Student: The target is the chaperone modulatory protein CbpM from Betaproteobacteria.

Target sequence: MSEHEIKTQFTLEELARLCAVEQEWVVHHVEEGLLIAAAGEPRFTVTTLVRARRIRQIERDYDAVPELAALVADLLEELDARRSHSR

Starting antibody Fv: VH: QVQLVQSGAEVKKPGASVKVSCRASGYNFTRLVYSWVRQAPGQGLEWMGWINPADGSTDYSQKLQGRVTMTTDTSTNTVYMELRTLQSDDTAVYYCARSPPTEDSSGAHYSLNVWGQGTTVTVSS VL: DVVMTQSPLSLPVTLGQPASISCRSSQSLVDSYGNNYLNWFQQGPGQSPRRLIYKASTRSSGVPDRFSGSGSGTDFTLKISRVEAEDVGVYYCMQSLQLPLTFGGGTKVEIK

A model of the two together, with the target as the first chain:
Amino acid sequence: MSEHEIKTQFTLEELARLCAVEQEWVVHHVEEGLLIAAAGEPRFTVTTLVRARRIRQIERDYDAVPELAALVADLLEELDARRSHSR
Amino acid sequence: QVQLVQSGAEVKKPGASVKVSCRASGYNFTRLVYSWVRQAPGQGLEWMGWINPADGSTDYSQKLQGRVTMTTDTSTNTVYMELRTLQSDDTAVYYCARSPPTEDSSGAHYSLNVWGQGTTVTVSS
Amino acid sequence: DVVMTQSPLSLPVTLGQPASISCRSSQSLVDSYGNNYLNWFQQGPGQSPRRLIYKASTRSSGVPDRFSGSGSGTDFTLKISRVEAEDVGVYYCMQSLQLPLTFGGGTKVEIK
Repeated sequence: MSEHEIKTQFTLEELARLCAVEQEWVVHHVEEGLLIAAAGEPRFTVTTLVRARRIRQIERDYDAVPELAALVADLLEELDARRSHSR
Repeated sequence: QVQLVQSGAEVKKPGASVKVSCRASGYNFTRLVYSWVRQAPGQGLEWMGWINPADGSTDYSQKLQGRVTMTTDTSTNTVYMELRTLQSDDTAVYYCARSPPTEDSSGAHYSLNVWGQGTTVTVSS
Repeated sequence: DVVMTQSPLSLPVTLGQPASISCRSSQSLVDSYGNNYLNWFQQGPGQSPRRLIYKASTRSSGVPDRFSGSGSGTDFTLKISRVEAEDVGVYYCMQSLQLPLTFGGGTKVEIK
């Protein structure tokens, strides 16, 4: 069974829509180093989409400043990595 | 609002060294790349090099290789630029500027999106 | 190193009139995705440079829409649709495709 091509990169517009944010929010987070775009036009991976949703959720739920939300996202990613190794 | 606040003006004699500091606000210091750019009186802008605080990696312009050293102090969110063996043509305003790093290219996609206020260094006998 | 050439070196303008600044690079600034790594900066008298445009045509946040960038490959243009008094200063292009980052020689915009 062949797989259809799974969408693995998102434009700025698509990422903003999928995170329920303005494009300006995404640009700000990239400019502050809290999200990383691929080279060229701003393109974003599935990993970046997951991270962006986490940052937005933390900002919203806890009224966190973006840098703190990104730090929490970093820690969650570290915990996820450790869980995959402790099997 | 991100700010880059630089150290004050310096007057030096030829042969001396100068170390200029640039302090970043916020919690994102190690997520960004910092460049130094200088401007001699009445002249254009000249890129000197950059440093990535995350791993301490640097790249210096060939003109200044051997005379310039860039370092960071992550406990104070500060980038330093030291220029040694000063000559009169090193008289300039020295700016720090930052940009986000690129993920997948060794090419430098550094747009220098935030600039410090500049530090005047005067080299005179 | 990529050589950046600006013209004109001096641009006297009348308030309310358009202004246009040219920048040419010694090699292409386009990547495989079609983005052009050409940036424009404005330096007002006694001030630090401020980024106006990145990726040839994208305005930075807070930059008035009278500023526009265009061009691709090796030839780029910054336009000011109606010059205002605060637009005086020196304008620089800069390529950011590869190290070392290199600037054009600057274009001084002044009110005649």

All structures and binding effects here are computed predictions, with nothing measured experimentally.

Numbering each chain sequentially, what happens with glycine in place of heavy-chain Asp104?

Tutor: That is predicted to improve binding, and the variant becomes the reference. Asp104, in CDR-H3, rests against target Ala39, whereas glycine makes no lasting contact. The contacts don't explain the gain, though extra backbone freedom or one less negative charge might help.

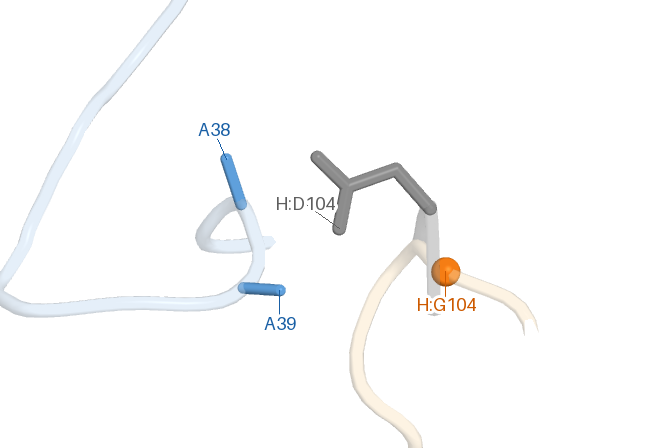
Glycine (orange) in place of heavy-chain Asp104 (gray), with target Ala38 and Ala39 in blue. Dashes in these pictures mark polar contacts in a single prediction; the text counts only contacts that most of the models share.

Student: What about threonine in place of heavy-chain Asn28?

Tutor: The modelled interaction gets weaker, so asparagine stays. In CDR-H1, it hydrogen-bonds to both the backbone and side chain of target Glu32. Threonine meets target Leu34 but keeps only the backbone bond, perhaps because its reach is shorter. Neighboring heavy-chain Tyr27 also trades its packing for a hydrogen bond to target Asp74.

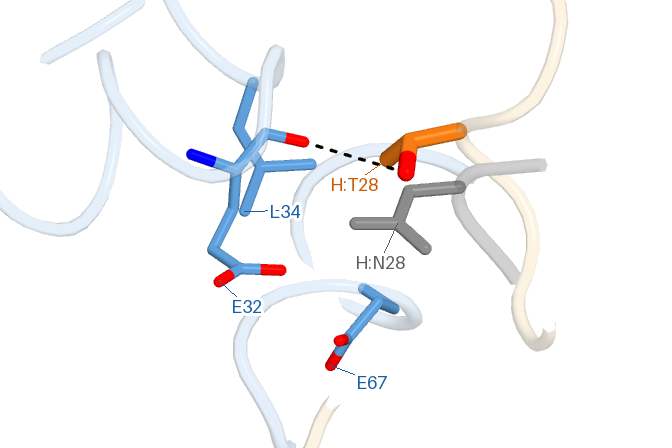
Threonine in place of heavy-chain Asn28, with target Glu32, Leu34 and Glu67.

Student: And phenylalanine in place of heavy-chain Tyr27?

Tutor: This mutation is computed to be unfavorable and is dropped. Tyrosine lies against target Glu67 and Leu68, while phenylalanine finds no stable contact, and heavy-chain Asn28 loses both bonds to target Glu32. Removing the hydroxyl may shift the loop in this sequence context.

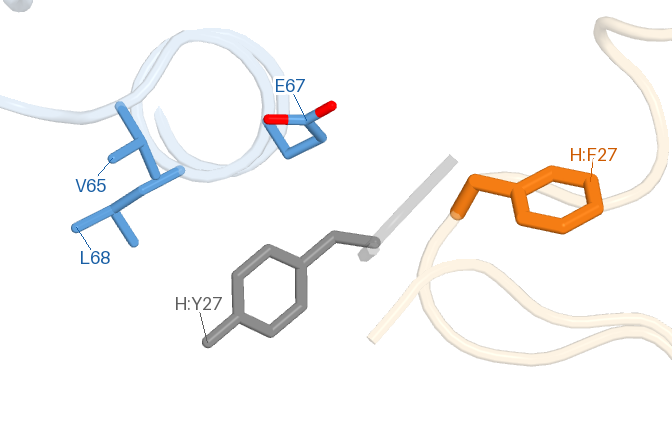
Phenylalanine in place of heavy-chain Tyr27, with target Val65, Glu67 and Leu68.

Student: Suppose the heavy chain has phenylalanine in place of Tyr27, threonine in place of Asn28 and glutamate in place of Thr102, with asparagine in place of light-chain Thr58?

Tutor: Together they are predicted to improve binding, and all four enter the reference. Heavy-chain Thr102 only grazes target Ala37, but glutamate reaches target Ala39 and forms a salt bridge with Arg43. Heavy-chain Phe27 now retains the packing on target Glu67 and Leu68, while heavy-chain Thr28 gives up the bonds to target Glu32 and meets Leu34. Light-chain position 58 makes no steady contact either way. The new charge pair plausibly offsets two mutations that hurt separately, but no variant isolates it.

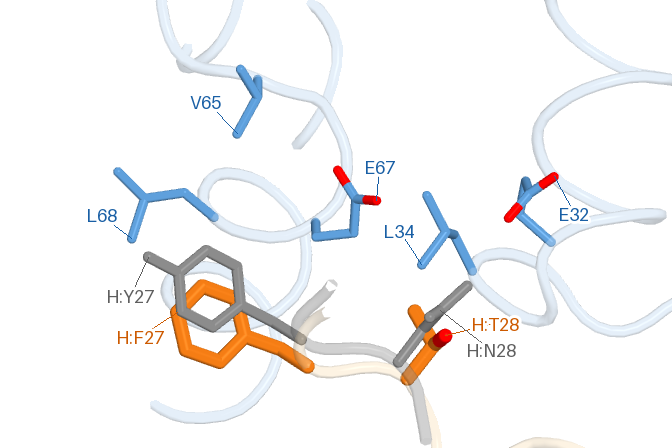
Phenylalanine in place of heavy-chain Tyr27 and threonine in place of Asn28, with target Glu32, Leu34, Glu67 and Leu68.

Student: What does phenylalanine in place of light-chain Asn35 do?

Tutor: The modelled interaction gets much weaker, so the reference stands. This CDR-L1 asparagine hydrogen-bonds to the backbone of target Ala39. The ring touches target Gly40 but cannot supply that bond, and three heavy-chain residues lose packing contacts, suggesting that its bulk disturbs the wider fit.

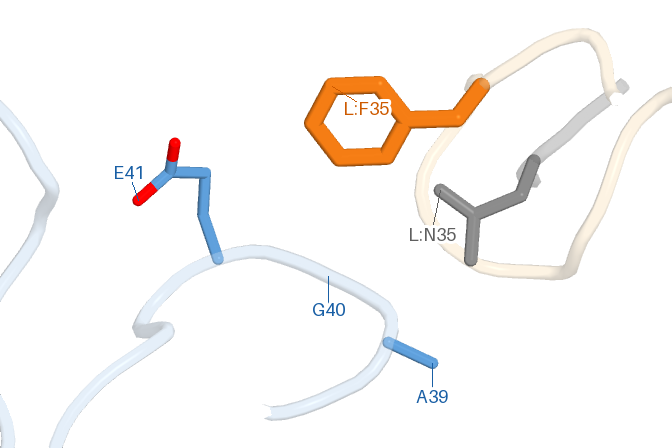
Phenylalanine in place of light-chain Asn35, with target Ala39, Gly40 and Glu41.

Student: How about glutamine in place of Arg31, valine in place of Ser105 and tryptophan in place of Asn113 in the heavy chain, plus phenylalanine in place of light-chain Tyr33?

Tutor: The set is predicted to impair binding greatly and is discarded. No reliable pose emerges, so the new contacts are unknown. In the reference, heavy-chain Arg31 forms a salt bridge with target Asp74, and heavy-chain Asn113 hydrogen-bonds to target Glu31. Losing these pairings could matter, but the blame can't be divided.

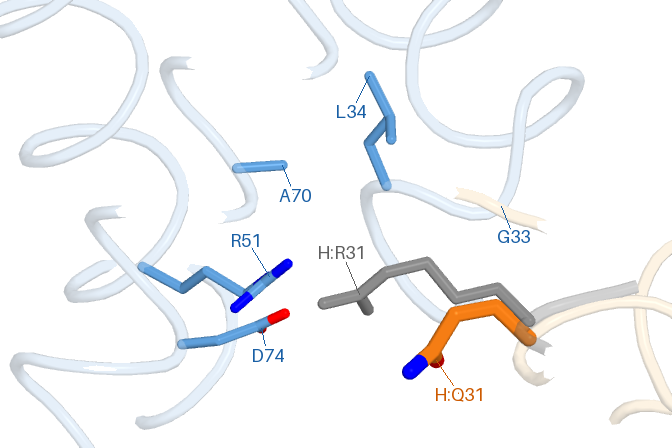
Glutamine in place of heavy-chain Arg31, overlaid on the reference pose, with target Gly33, Arg51 and Asp74.

Student: And asparagine in place of heavy-chain Thr28, with histidine in place of heavy-chain Asn113?

Tutor: The pair is computed to be unfavorable, and neither is kept. Asn28 regains its bonds to target Glu32, but His113 merely leans on target Glu31, where asparagine bonds to both backbone and side chain. Heavy-chain Arg98 also loses its bond to that backbone. These losses may outweigh the recovery.

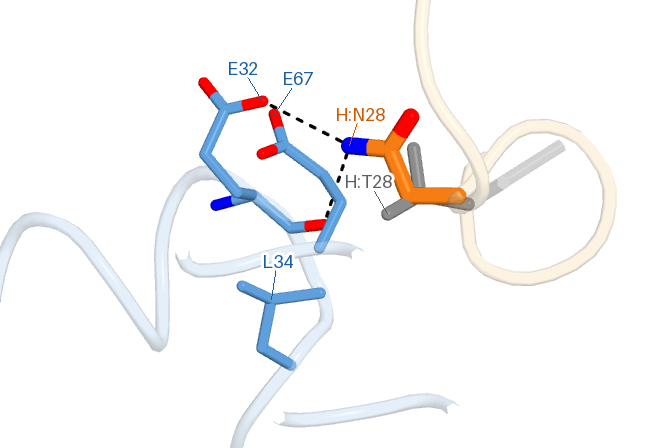
Asparagine in place of heavy-chain Thr28, with target Glu32, Leu34 and Glu67.

Student: What if the heavy chain takes tyrosine in place of Phe27, lysine in place of Leu32 and tyrosine in place of Pro100, with serine in place of light-chain Tyr33?

Tutor: The modelled interaction gets far weaker, with no dependable pose, and the reference holds. Heavy-chain Pro100 normally sits against target Glu31, and light-chain Tyr33 against target Ala39 and Gly40. Replacing a rigid proline and a broad ring could cost both loop shape and packing.

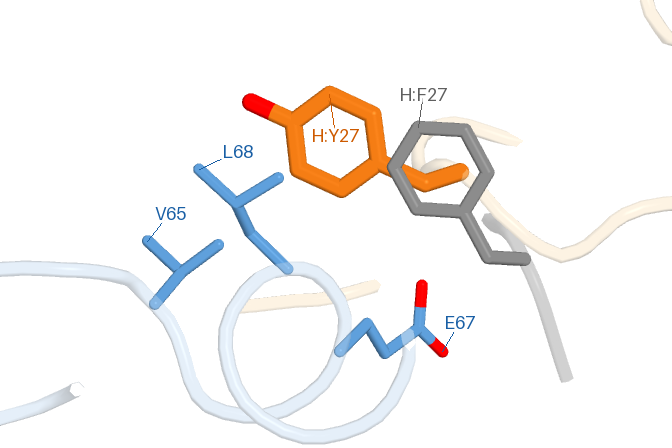
Tyrosine in place of heavy-chain Phe27, with target Val65, Glu67 and Leu68.

Student: What comes of arginine in place of heavy-chain Leu32 and tyrosine in place of heavy-chain Glu103?

Tutor: They are computed to be strongly unfavorable and are left behind. Leu32 skims target Glu31 through Gly33. Glu103 lies along target Ile36 and Ala38, its backbone hydrogen-bonded to those of Ala37 and Ala39. Larger side chains might disrupt this alignment, but the variant's pose is too uncertain to tell.

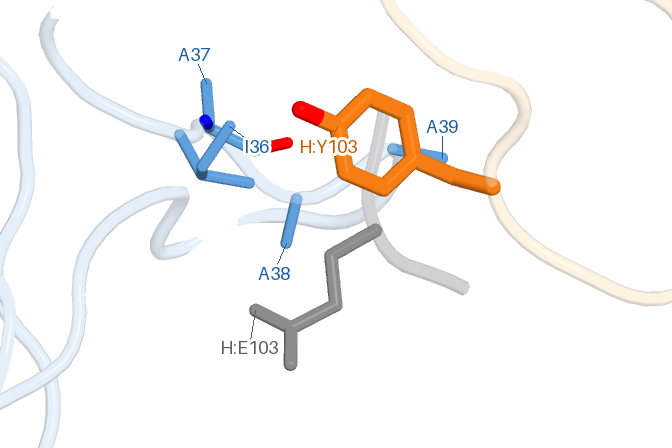
Tyrosine in place of heavy-chain Glu103, overlaid on the reference pose, with target Ile36 through Ala39.

Student: And isoleucine in place of heavy-chain Pro101?

Tutor: Predicted binding is essentially unchanged, so proline remains. Both residues only brush target Ile36 and Ala37, so the larger hydrophobic side chain apparently adds little.

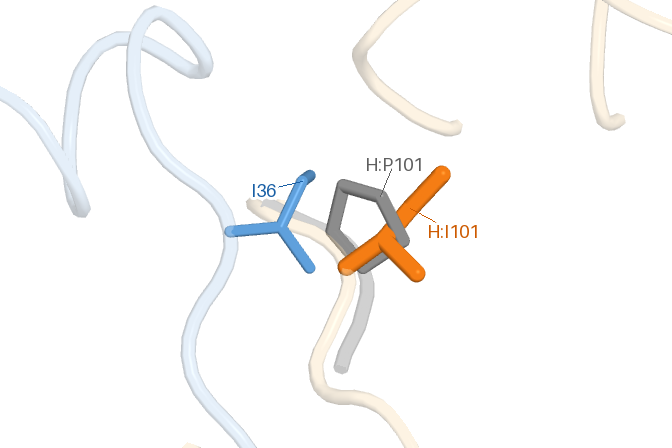
Isoleucine in place of heavy-chain Pro101, with target Ile36.

Student: What about lysine in place of Phe27, proline in place of Arg31, histidine in place of Pro100 and tryptophan in place of Gly104, all heavy-chain mutations?

Tutor: This variant is predicted to impair binding severely and is set aside. It cannot be placed reliably on the target. It removes the ring against target Glu67 and Leu68 and the charge partner of Asp74, and the proline and glycine changes may reshape both loops.

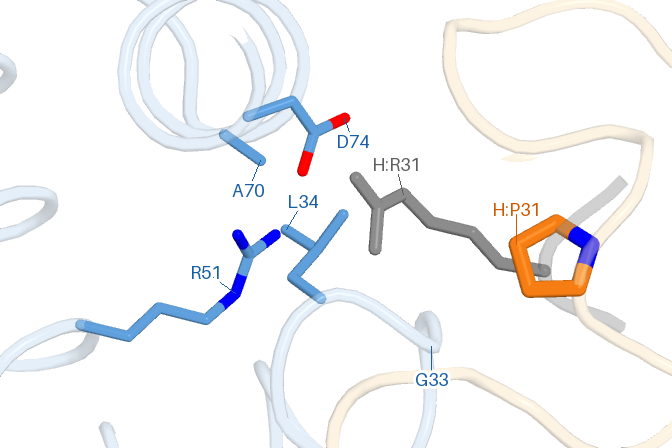
Proline in place of heavy-chain Arg31, overlaid on the reference pose, with target Gly33, Arg51 and Asp74.

Student: How does arginine in place of light-chain Tyr54 fare?

Tutor: The modelled interaction gets weaker, and tyrosine stays. This framework residue lightly touches target Val27 and Glu31. Arginine gains a salt bridge with Glu31, but heavy-chain Arg98 loses its bond to that residue's backbone, and CDR-H1 loses packing on target Glu67 and Leu34. The new pairing seems to cost more than it brings.

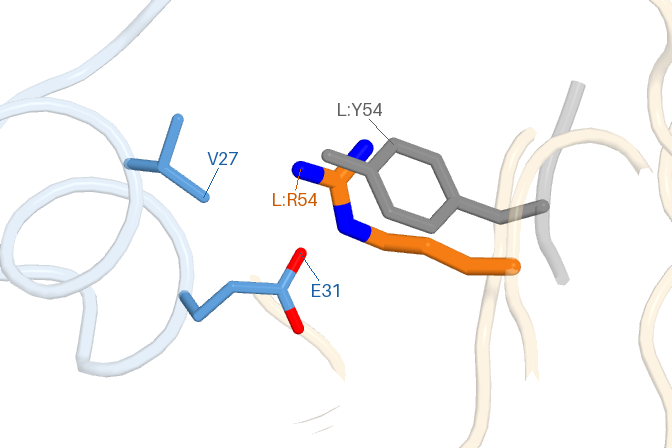
Arginine in place of light-chain Tyr54, with target Val27 and Glu31.

Student: And asparagine in place of heavy-chain Arg31, with arginine in place of heavy-chain Glu103?

Tutor: That is computed to be highly unfavorable, gives no trustworthy pose and is not kept. It removes the charge that pairs with target Asp74 and reverses the one beside target Ile36 and Ala38. Either change could be responsible.

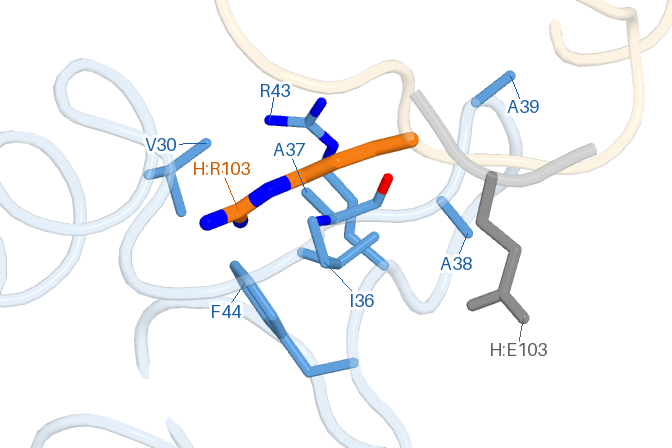
Arginine in place of heavy-chain Glu103, overlaid on the reference pose, with target Ile36 through Ala39 and Arg43.

Student: Suppose the heavy chain has asparagine in place of Thr28, glutamine in place of Leu32 and proline in place of Tyr110, with asparagine in place of light-chain Tyr33?

Tutor: The combination is predicted to impair binding sharply, leaving the reference as it is. The new contacts can't be read with confidence. Losing the light-chain ring against target Ala39 and Gly40 may contribute, as may proline's constraint on CDR-H3.

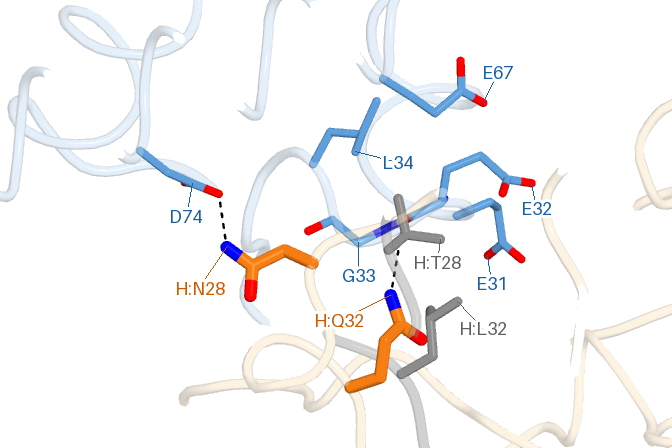
Glutamine in place of heavy-chain Leu32 and asparagine in place of Thr28, with target Glu31 through Leu34.

Student: What about tryptophan in place of heavy-chain Leu32 and serine in place of heavy-chain Glu103?

Tutor: The modelled interaction gets much weaker, the pose is uncertain, and both are dropped. Tryptophan may crowd target Glu31 through Gly33, while serine offers less surface to Ile36 and Ala38. Neither position is ever changed alone, so the cause stays open.

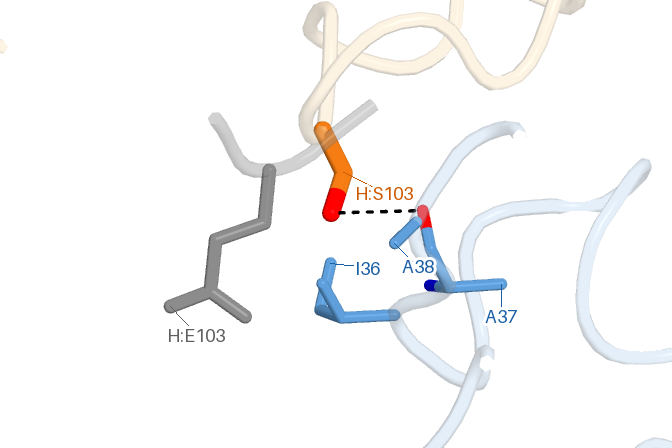
Serine in place of heavy-chain Glu103, with target Ile36, Ala37 and Ala38.

Student: And leucine in place of heavy-chain Tyr110?

Tutor: It is computed to be favorable and joins the reference. Neither side chain steadily touches the target, although heavy-chain Arg31 gains packing against target Leu34. The effect is presumably indirect, perhaps through how CDR-H3 settles.

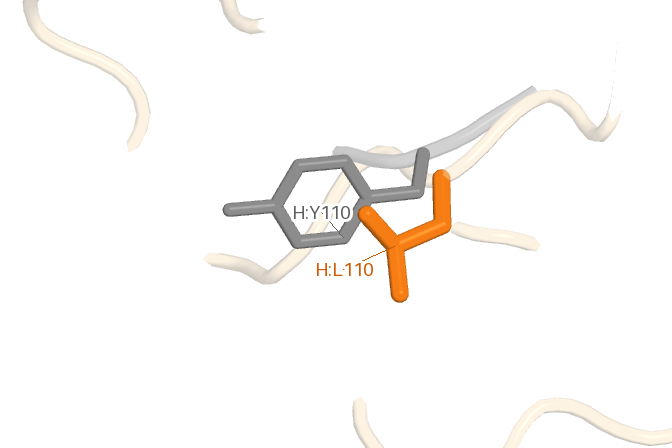
Leucine in place of heavy-chain Tyr110, with no target residue close enough to draw.

Student: What happens with lysine in place of heavy-chain Ala54 and asparagine in place of light-chain Ser96?

Tutor: The pair is predicted to improve binding, and both are kept. These CDR-H2 and CDR-L3 positions make no lasting target contact before or after. Light-chain Tyr33 gains contact with target Glu41, while light-chain Asn35 loses its bond to target Ala39, an exchange that doesn't clearly explain the gain.

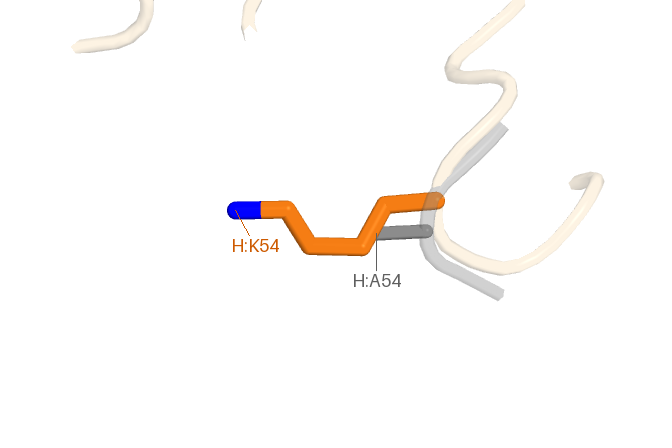
Lysine in place of heavy-chain Ala54, with no target residue close enough to draw.

Student: Which design is best overall?

Tutor: That latest variant, with a confidently modelled interface and predicted binding far better than at the start. It carries heavy-chain Phe27, Thr28, Lys54, Glu102, Gly104 and Leu110, plus light-chain Asn58 and Asn96.

Final sequence: VH: QVQLVQSGAEVKKPGASVKVSCRASGFTFTRLVYSWVRQAPGQGLEWMGWINPKDGSTDYSQKLQGRVTMTTDTSTNTVYMELRTLQSDDTAVYYCARSPPEEGSSGAHLSLNVWGQGTTVTVSS VL: DVVMTQSPLSLPVTLGQPASISCRSSQSLVDSYGNNYLNWFQQGPGQSPRRLIYKASNRSSGVPDRFSGSGSGTDFTLKISRVEAEDVGVYYCMQNLQLPLTFGGGTKVEIK

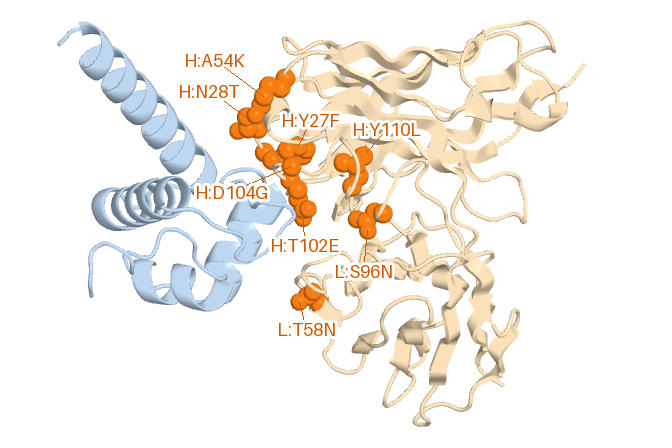
The final complex, with the target pale blue, the binder pale orange and side chains that differ from the start as orange spheres.

Student: So what does this target want from a binder?

Tutor: The predictions favor well-placed partners for its acidic helix residues: heavy-chain Arg31 for target Asp74, heavy-chain Arg98 for target Glu32, and light-chain Arg51 with the small amide of heavy-chain Asn113 for target Glu31. In the final model, heavy-chain Thr28 also hydrogen-bonds to target Glu67.

Along the target's loop, they favor an acidic heavy-chain Glu102 facing target Arg43, backbone pairing of heavy-chain Glu103 with target Ala37 and Ala39, and the ring of light-chain Tyr33 against target Gly40 and Glu41. Heavy-chain Gly104 and Leu110 help without steady contact.

They disfavor phenylalanine at light-chain 35, an extra arginine at light-chain 54, and combinations that replace heavy-chain Arg31, Leu32, Pro100, Glu103 or Asn113, or light-chain Tyr33, though those individual costs remain unresolved. Heavy-chain positions 27 and 28 are best judged in context, since mutations that are unfavorable alone can belong to a favorable set.